# Side-chain changes in a minibinder against an actinomycete polyketide cyclase family protein

The target is an Actinomycetes protein of the polyketide cyclase / dehydrase and lipid transport family.

Target sequence: MDIAECVTRSCTTGWLDWIHGELWLTPTGLLRRRLTLEESRSHGFGPTVTEPLGRADVAEFDLERLPAEHPTNKVILFAEVSHARLVRGVTAHGLRLRMRDGERHKLLWLTRDPAYRILGEALQAALGDRLHQAAGRLRKA

Starting binder sequence: MTEEERKLFKKKHKQMSIIYTFLMSQEEKGKLSIEEVDALLDKYSALLSKGVDDLEFTDDDLQ

The predicted pose of the binder on its target:
Amino acid sequence: MDIAECVTRSCTTGWLDWIHGELWLTPTGLLRRRLTLEESRSHGFGPTVTEPLGRADVAEFDLERLPAEHPTNKVILFAEVSHARLVRGVTAHGLRLRMRDGERHKLLWLTRDPAYRILGEALQAALGDRLHQAAGRLRKA
Amino acid sequence: MTEEERKLFKKKHKQMSIIYTFLMSQEEKGKLSIEEVDALLDKYSALLSKGVDDLEFTDDDLQ
């Protein structure tokens, strides 16, 4: 049984995407599933997830239908990633991915969610030297 | 380096903010359902993202 863990429920797919989604870390990749506006309205001012993280069986996701349900939904396999850049920010952290076929993905989430640390550890293990961690704005004094 | 691109992004971000605020207000007043606002935000987010999706914007560009 492959277990997915929800690392944030504040995930967007670009700076003009203002509706949150779930970002799930699986043994083989990442899943981003858009929440409805109604679902995301319940988010308060604190983190949208806390540890211990919510868990689900990966088999419970309909991975064939997920990308078709909304253009911003994503199924990302680590084996298909050629380059990843994990970026710290002030209001949002981000992950930028380039796939082996040239496709690009952007994932952003609020800094108060734990995803930066958790993804840093998981992506280092899964991607090795394909992962680069950048300080973002903090490198420019 | 791309000052024109930064200006375009900021303009689109401001437009998205105005749209978001207006639509959420309409839902609060009962003039639109939350489902209608959800769909409209999708539409405007997709429309405004054209031409700026590939830009490497950061928090610095919004502040």
């Amino acid at each position: 049984m492959d277990i997915a863990e929800c690392v944030t429920r504040s995930c967007t797919t670009g700076w003009l995407d203002w509706i949150h989604g779930e970002l799930w870390l699986t043994p083989t990749g990442l899943l981003r599933r858009r929440l409805t506006l109604e679902e995301s309205r319940s988010h308060g001012f604190g983190p949208t997830v806390t540890e211990p993280l919510g868990r689900a069986d990966v088999a419970e996701f309909d991975l064939e239908r997920l990308p078709a349900e909304h253009p911003t939904n994503k199924v990302i396999l680590f084996a298909e990633v050629s380059h990843a850049r994990l970026v710290r920010g002030v209001t949002a952290h981000g992950l930028r991915l380039r796939m082996r076929d040239g496709e690009r993905h952007k994932l952003l989430w609020l800094t108060r969610d734990p995803a930066y640390r958790i993804l840093g550890e998981a992506l280092q293990a899964a991607l090795g030297d394909r992962l680069h961690q950048a300080a973002g704005r903090l490198r420019k004094a | 380096m791309t000052e024109e691109e930064r200006k375009l992004f900021k303009k689109k971000h401001k437009q998205m903010s105005i749209i978001y605020t207006f639509l959420m207000s309409q839902e609060e007043k009962g003039k639109l359902s939350i489902e209608e606002v959800d769909a409209l935000l999708d539409k405007y987010s997709a429309l405004l993202s054209k031409g700026v999706d590939d830009l490497e914007f950061t928090d610095d560009d919004l502040q």

Every structure and every effect on binding described here comes from computation, not from experiment.

1. With binder Tyr20 changed to Ile, predicted binding to the target is impaired. Either side chain rests against target Trp18 from the first helix, but contacts shift elsewhere, and binder Ser17 loses touch with that tryptophan. A flat aromatic ring may suit the indole of Trp18 better than a branched aliphatic group does. The starting design remains the parent sequence.

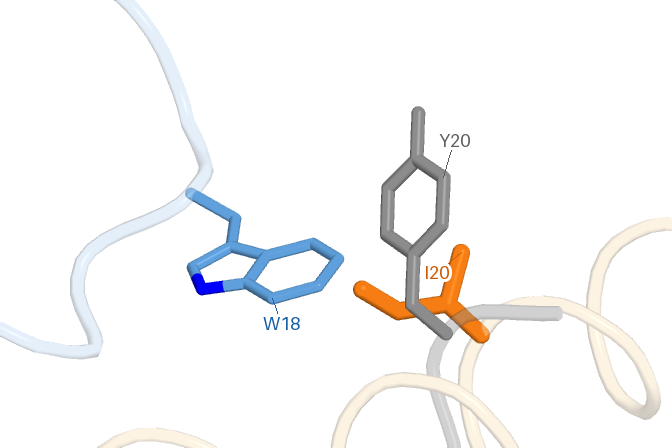
Tyr20 to Ile beside target Trp18, with the old side chain in gray, the new one in orange and the target in blue. The close-ups each come from a single predicted structure, whose polar contacts are dashed; the description keeps to bonds found in a majority of the models.

2. The Asp38 to Phe variant shows greatly reduced binding in the prediction. In the parent sequence, this second-helix aspartate forms a salt bridge with target Arg34 and a hydrogen bond to the backbone of target Leu37. Phenylalanine can make neither and needs more room, which may be why the variant cannot be placed reliably on the target. Asp38 stays.

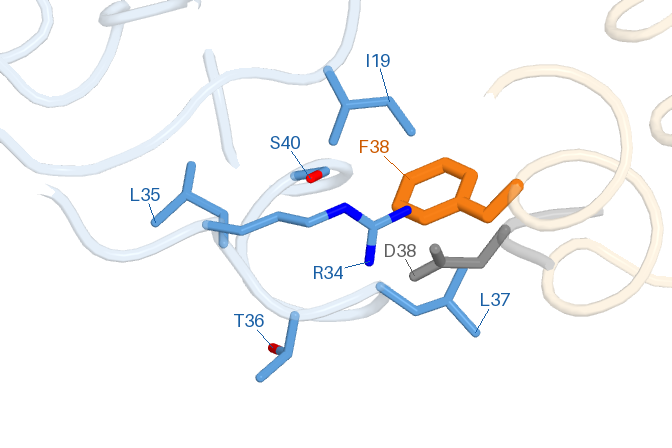
Asp38 to Phe, with target Ile19, Arg34, Thr36 and Leu37 among the surrounding residues.

3. When His13 to Phe is introduced into the parent sequence, modelled binding improves. The new ring in the first helix lies against target Leu16 and Trp18, just as the histidine does. Since the partners are the same, the gain plausibly comes from matching these nonpolar side chains with a ring that has no polar nitrogens to bury. Phe13 is carried forward.

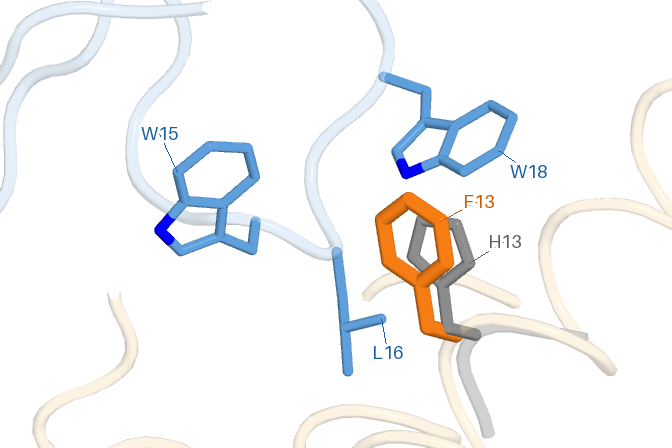
His13 to Phe next to target Trp15, Leu16 and Trp18.

4. Tyr20 to Phe is computed to be a roughly affinity-neutral change. The ring still meets target Trp18, and binder Met24 picks up a contact with target Arg41. Read alongside the isoleucine variant, this suggests that the aromatic ring matters at position 20 and the hydroxyl adds little. The parent sequence keeps Tyr20.

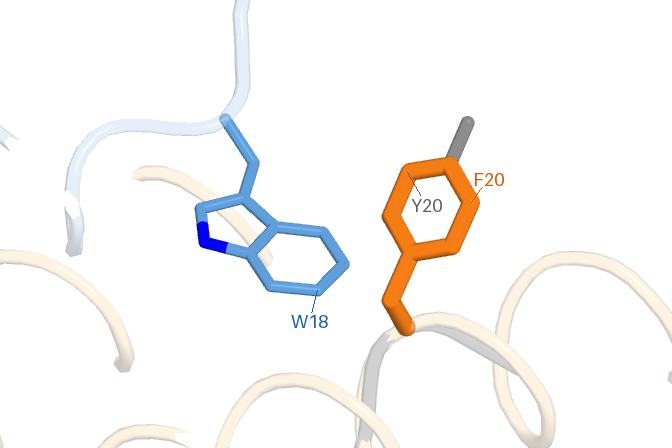
Tyr20 to Phe alongside target Trp18.

5. Together, Glu27 to Asp, Leu41 to Phe and Leu55 to Asn are expected to impair binding severely. Asp27 retains the salt bridge to target Arg41, while Phe41 touches target Ile19 but gives up target Leu37. In the binder's loop, the backbone hydrogen bond at position 55 moves from target Lys106 to Arg96. The whole binder shifts, and its Asp53 and Phe57 lose backbone bonds too. No single change can be blamed, and none is kept.

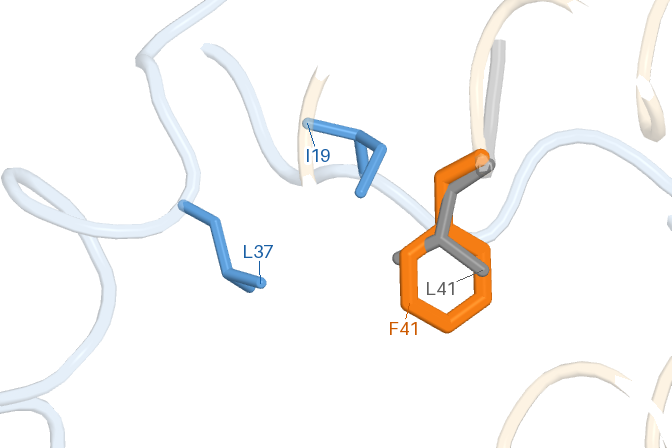
Leu41 to Phe, one of this variant's changes, with target Ile19 and Leu37.

6. With Asp38 changed to Val, computed binding is weakened. Valine nestles against target Ile19 and Leu37 but cannot reproduce the salt bridge to target Arg34 or the hydrogen bond to the Leu37 backbone. As with phenylalanine, nonpolar surface seems a poor substitute for the carboxylate, although the smaller side chain costs less. The change is discarded.

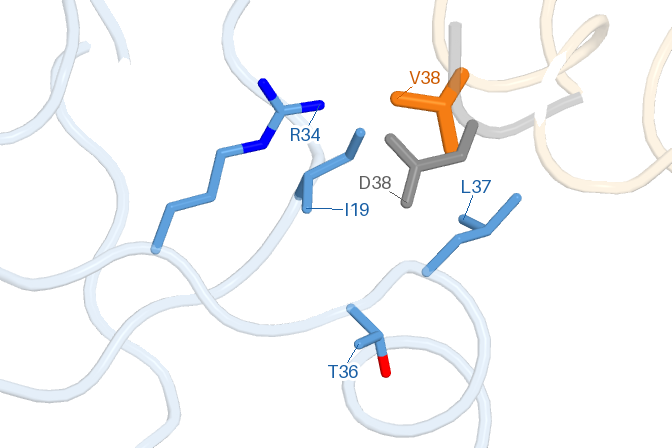
Asp38 to Val among target Ile19, Arg34, Thr36 and Leu37.

7. The variant with Leu41 to Phe alone shows reduced predicted binding. Leucine reaches from the second helix to target Ile19 and Leu37, whereas phenylalanine contacts Ile19 and Trp18. Binder Ser17 also loses target Trp18, and binder Ile34 loses target Arg41. The larger ring probably disturbs the fit of its neighbours, so added hydrophobic bulk need not help even on a nonpolar patch. Leu41 is retained.

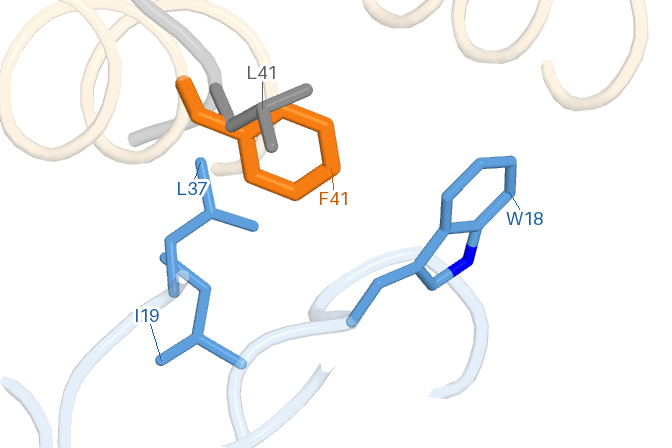
Leu41 to Phe with target Trp18, Ile19 and Leu37.

8. When Phe9 to Val, Leu55 to Arg and Glu56 to Asp enter the parent sequence together, predicted binding improves. Val9 only grazes target Leu16, where phenylalanine covers Trp15 and Leu16. Arg55 preserves the backbone bond to target Lys106, and Asp56, like the glutamate, has little contact. Elsewhere, binder Asp54 gains packing on target Trp15 and a hydrogen bond to its backbone, and binder Lys12 meets target Leu16, though some other contacts disappear. The benefit may lie in this rearrangement, but it cannot be assigned to one change. All three are carried forward.

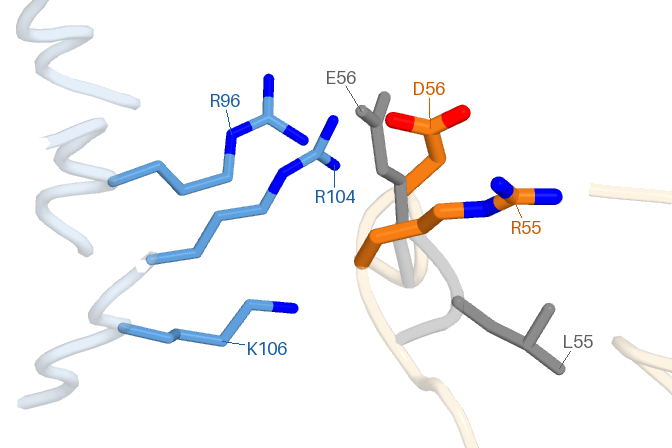
Leu55 to Arg and Glu56 to Asp near target Arg96, Arg104 and Lys106.

9. In the modelled complex, Leu62 to Tyr is an affinity-reducing change. The leucine, near the end of the binder's tail, leans on target Trp15, while tyrosine finds no consistent partner. Binder Asp54 also stops packing against target Lys106. The longer, more polar side chain apparently fits poorly beside the tryptophan, and Leu62 stays.

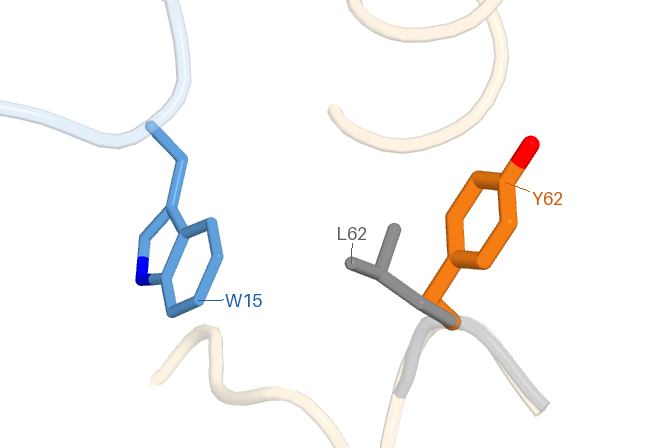
Leu62 to Tyr beside target Trp15.

10. Combining Ser49 to Asn, Asp54 to Ile and Phe57 to Leu is predicted to impair binding severely. No dependable arrangement of the complex emerges, so only the old contacts offer clues. Ser49 just brushes target Leu16, Asp54 bonds to the target's Trp15 backbone and pairs with its Lys106, and Phe57 lies against Trp15. Removing the loop's carboxylate and aromatic ring together could undo its hold, but their effects are not separated here. The parent sequence is unchanged.

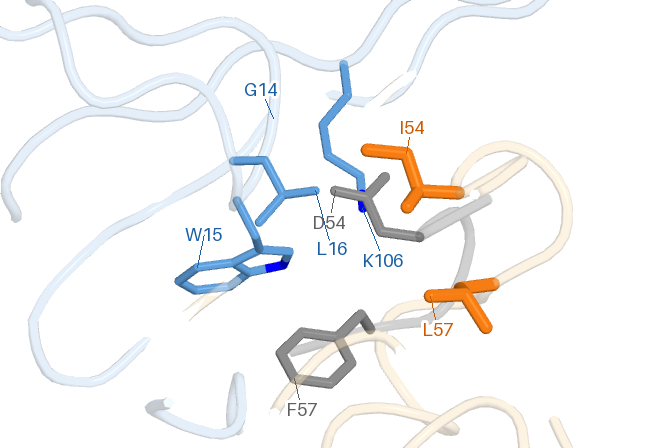
Asp54 to Ile and Phe57 to Leu with target Gly14, Trp15, Leu16 and Lys106.

11. With Asp59 changed to Leu, modelled binding is sharply impaired. This loop aspartate makes hydrogen bonds to the backbone of target Val90, Thr91 and Ala92 and to the Thr91 side chain. Leucine still touches target Trp15 and Thr91 but forms none of those bonds, and binder Leu62 comes away from Trp15. A carboxylate is well suited to accepting bonds from backbone amides, and here it likely pins the tail in place. Asp59 is kept.

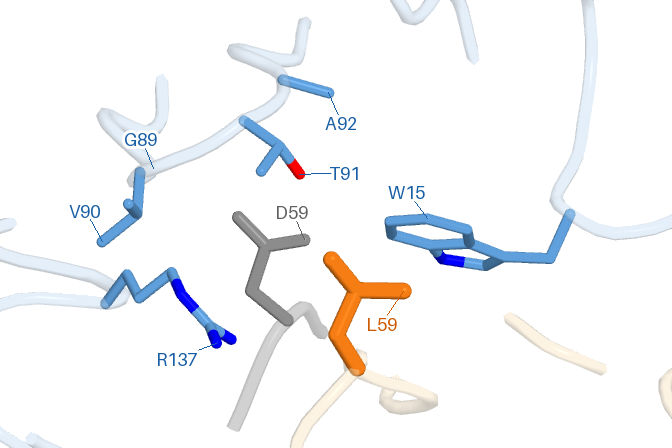
Asp59 to Leu near target Trp15, Arg137 and the stretch from Gly89 to Ala92.

12. The variant carrying Phe13 to Ile, Asp38 to Pro and Asp59 to Lys shows far weaker computed binding, and its position on the target is uncertain. It removes the ring that meets target Trp15 and Trp18, the charge paired with target Arg34, and the hydrogen bond acceptor beside target Thr91. Proline may also distort the second helix. The result agrees with the earlier single changes at both aspartates, though it says nothing separate about Ile13. The variant is dropped.

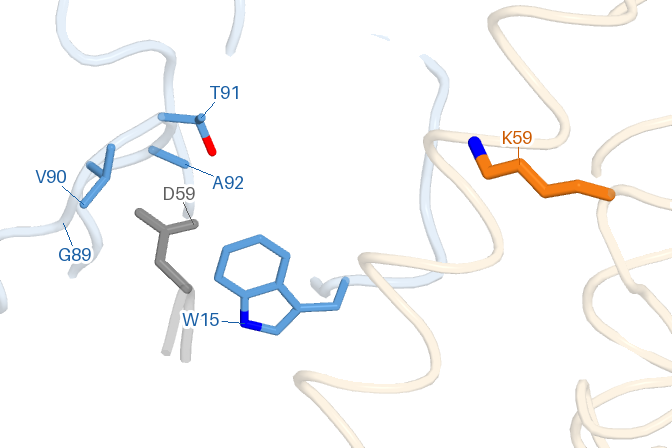
Asp59 to Lys, overlaid on the parent sequence's pose, with target Trp15 and Gly89 to Ala92.

13. When Lys12 to Gly, Asp42 to Asn and Phe57 to Tyr are introduced, predicted binding declines steeply. Gly12 retains little of the lysine's contact with target Leu16. Asn42 hydrogen bonds to target Arg34 and His70 but lacks the charge for the aspartate's salt bridge to Arg34. Tyr57 stays on target Trp15 and adds a backbone bond to target Lys106. Lost packing, lost charge and glycine's tendency to loosen helices could all contribute. None of the changes is adopted.

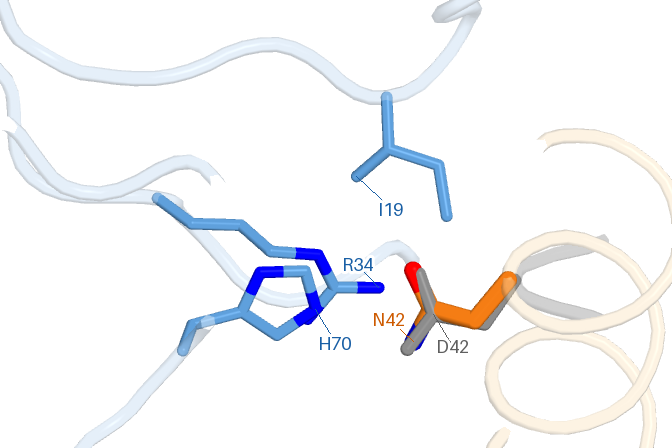
Asp42 to Asn with target Ile19, Arg34 and His70.

14. As a set, Ser17 to Val, Ile34 to Glu and Asp59 to Ser are computed to reduce affinity. Val17 touches target Trp18 as serine does. Glu34 gains a salt bridge with target Arg41 but brings a negative charge close to target Glu38, and Ser59 loses the aspartate's hydrogen bonds around target Thr91. The penalty is smaller than for Leu59 alone, perhaps because serine is easier to accommodate or because another change compensates. The parent sequence stands.

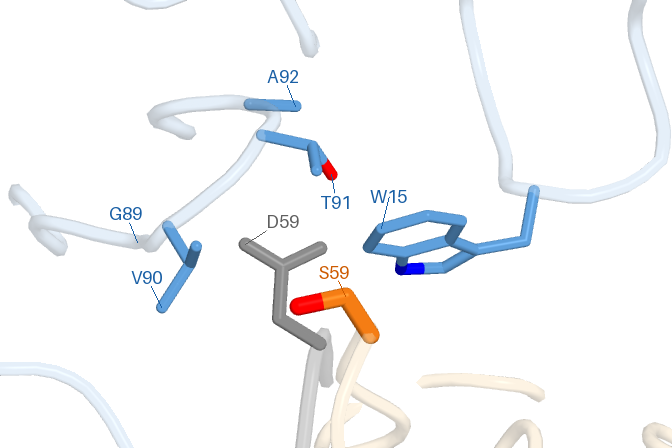
Asp59 to Ser beside target Trp15, Gly89, Val90, Thr91 and Ala92.

15. Ser49 to Ala is expected to make little or no difference to binding. In the second helix, alanine sits against target Leu16, which serine scarcely reaches. The extra contact brings no clear gain, suggesting that either small residue serves here. Ser49 remains.

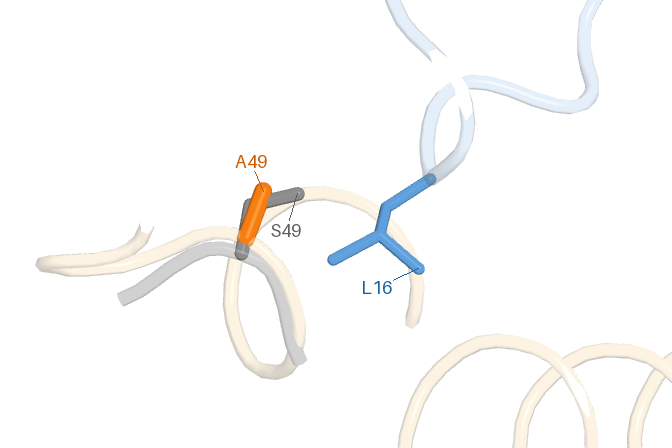
Ser49 to Ala next to target Leu16.

16. With Arg55 changed to Tyr, predicted binding is improved. Arginine offers only a backbone hydrogen bond to target Lys106. Tyrosine keeps it, adds another to target Arg96, and lies across target Arg96, Leu97, Arg104 and His105. Binder Phe57 gains a backbone bond to Lys106, while binder Asp54 loses its salt bridge there. These target strands are rich in positive charge, so a neutral ring that can rest on long basic side chains probably suits them better than another arginine. Tyr55 joins the parent sequence.

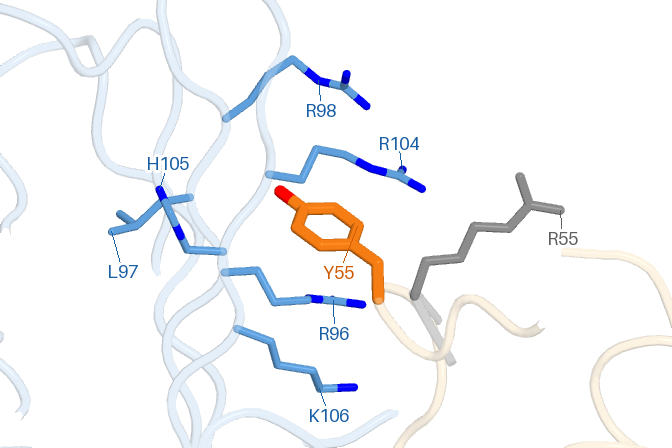
Arg55 to Tyr with target Arg96, Leu97, Arg98, Arg104, His105 and Lys106.

17. The variant combining Met16 to Asn, Glu35 to Pro and Asp56 to Ala shows much poorer modelled binding and yields no trustworthy complex. In the parent sequence, Met16 rests on target Trp18 and Asp56 forms a salt bridge with target Arg96. Replacing Glu35 should ease repulsion from target Glu38, but any relief is presumably outweighed by the lost contacts or by proline in the second helix. These changes are not kept.

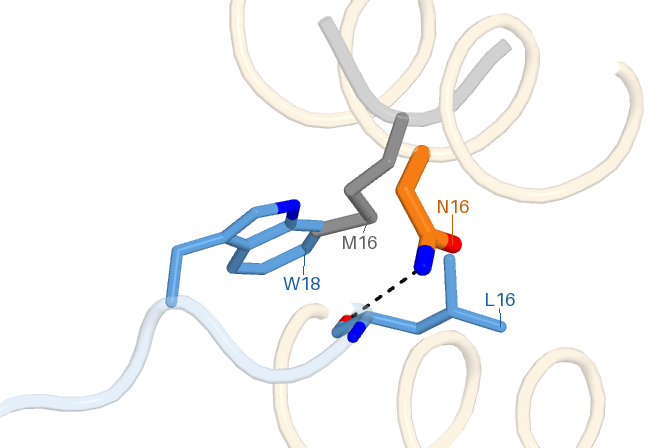
Met16 to Asn near target Leu16 and Trp18.

The best design overall is variant 16, which differs from the start by Phe9 to Val, His13 to Phe, Leu55 to Tyr and Glu56 to Asp. It is predicted to bind far better than the starting design, and its interface is modelled with confidence.

Final binder sequence: MTEEERKLVKKKFKQMSIIYTFLMSQEEKGKLSIEEVDALLDKYSALLSKGVDDYDFTDDDLQ

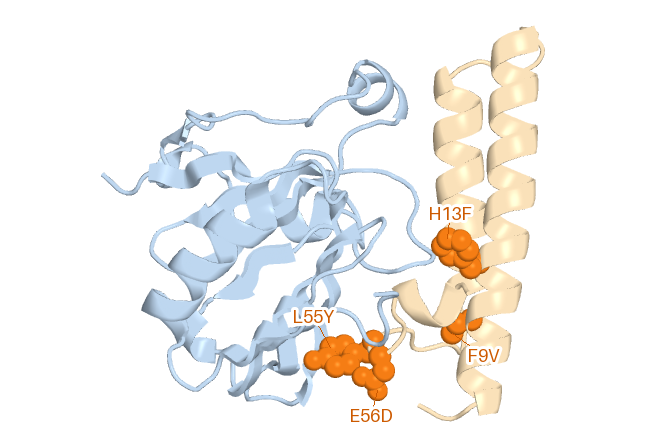
The whole final complex, with the target in pale blue, the binder in pale orange and the side chains that differ from the start as orange spheres.

The predictions favor a binder that covers the target's Trp15, Leu16, Trp18, Ile19 and Leu37 with nonpolar side chains of suitable shape. That means phenylalanine over histidine at binder position 13, an aromatic ring at 20, and leucine over the aromatics tried at 41 and 62. Binder Met16 and Phe57 also cover this surface, although they are changed only in combinations.

Around that patch, the predictions favor aspartate at binder position 38, facing target Arg34 and the Leu37 backbone, and at 59, facing the target backbone around Thr91. Binder Asp42, Asp54 and Asp56 make further polar contacts whose individual worth is less certain. At binder position 55, tyrosine is preferred to arginine against the target's basic strands, where the loop also attaches through its backbone.

The changes to avoid, by these predictions, are those that trade the carboxylates at 38 and 59 for hydrophobic groups or enlarge leucines that already fit. Proline or glycine in the helices also calls for caution, since each appears only in combinations that fare very poorly.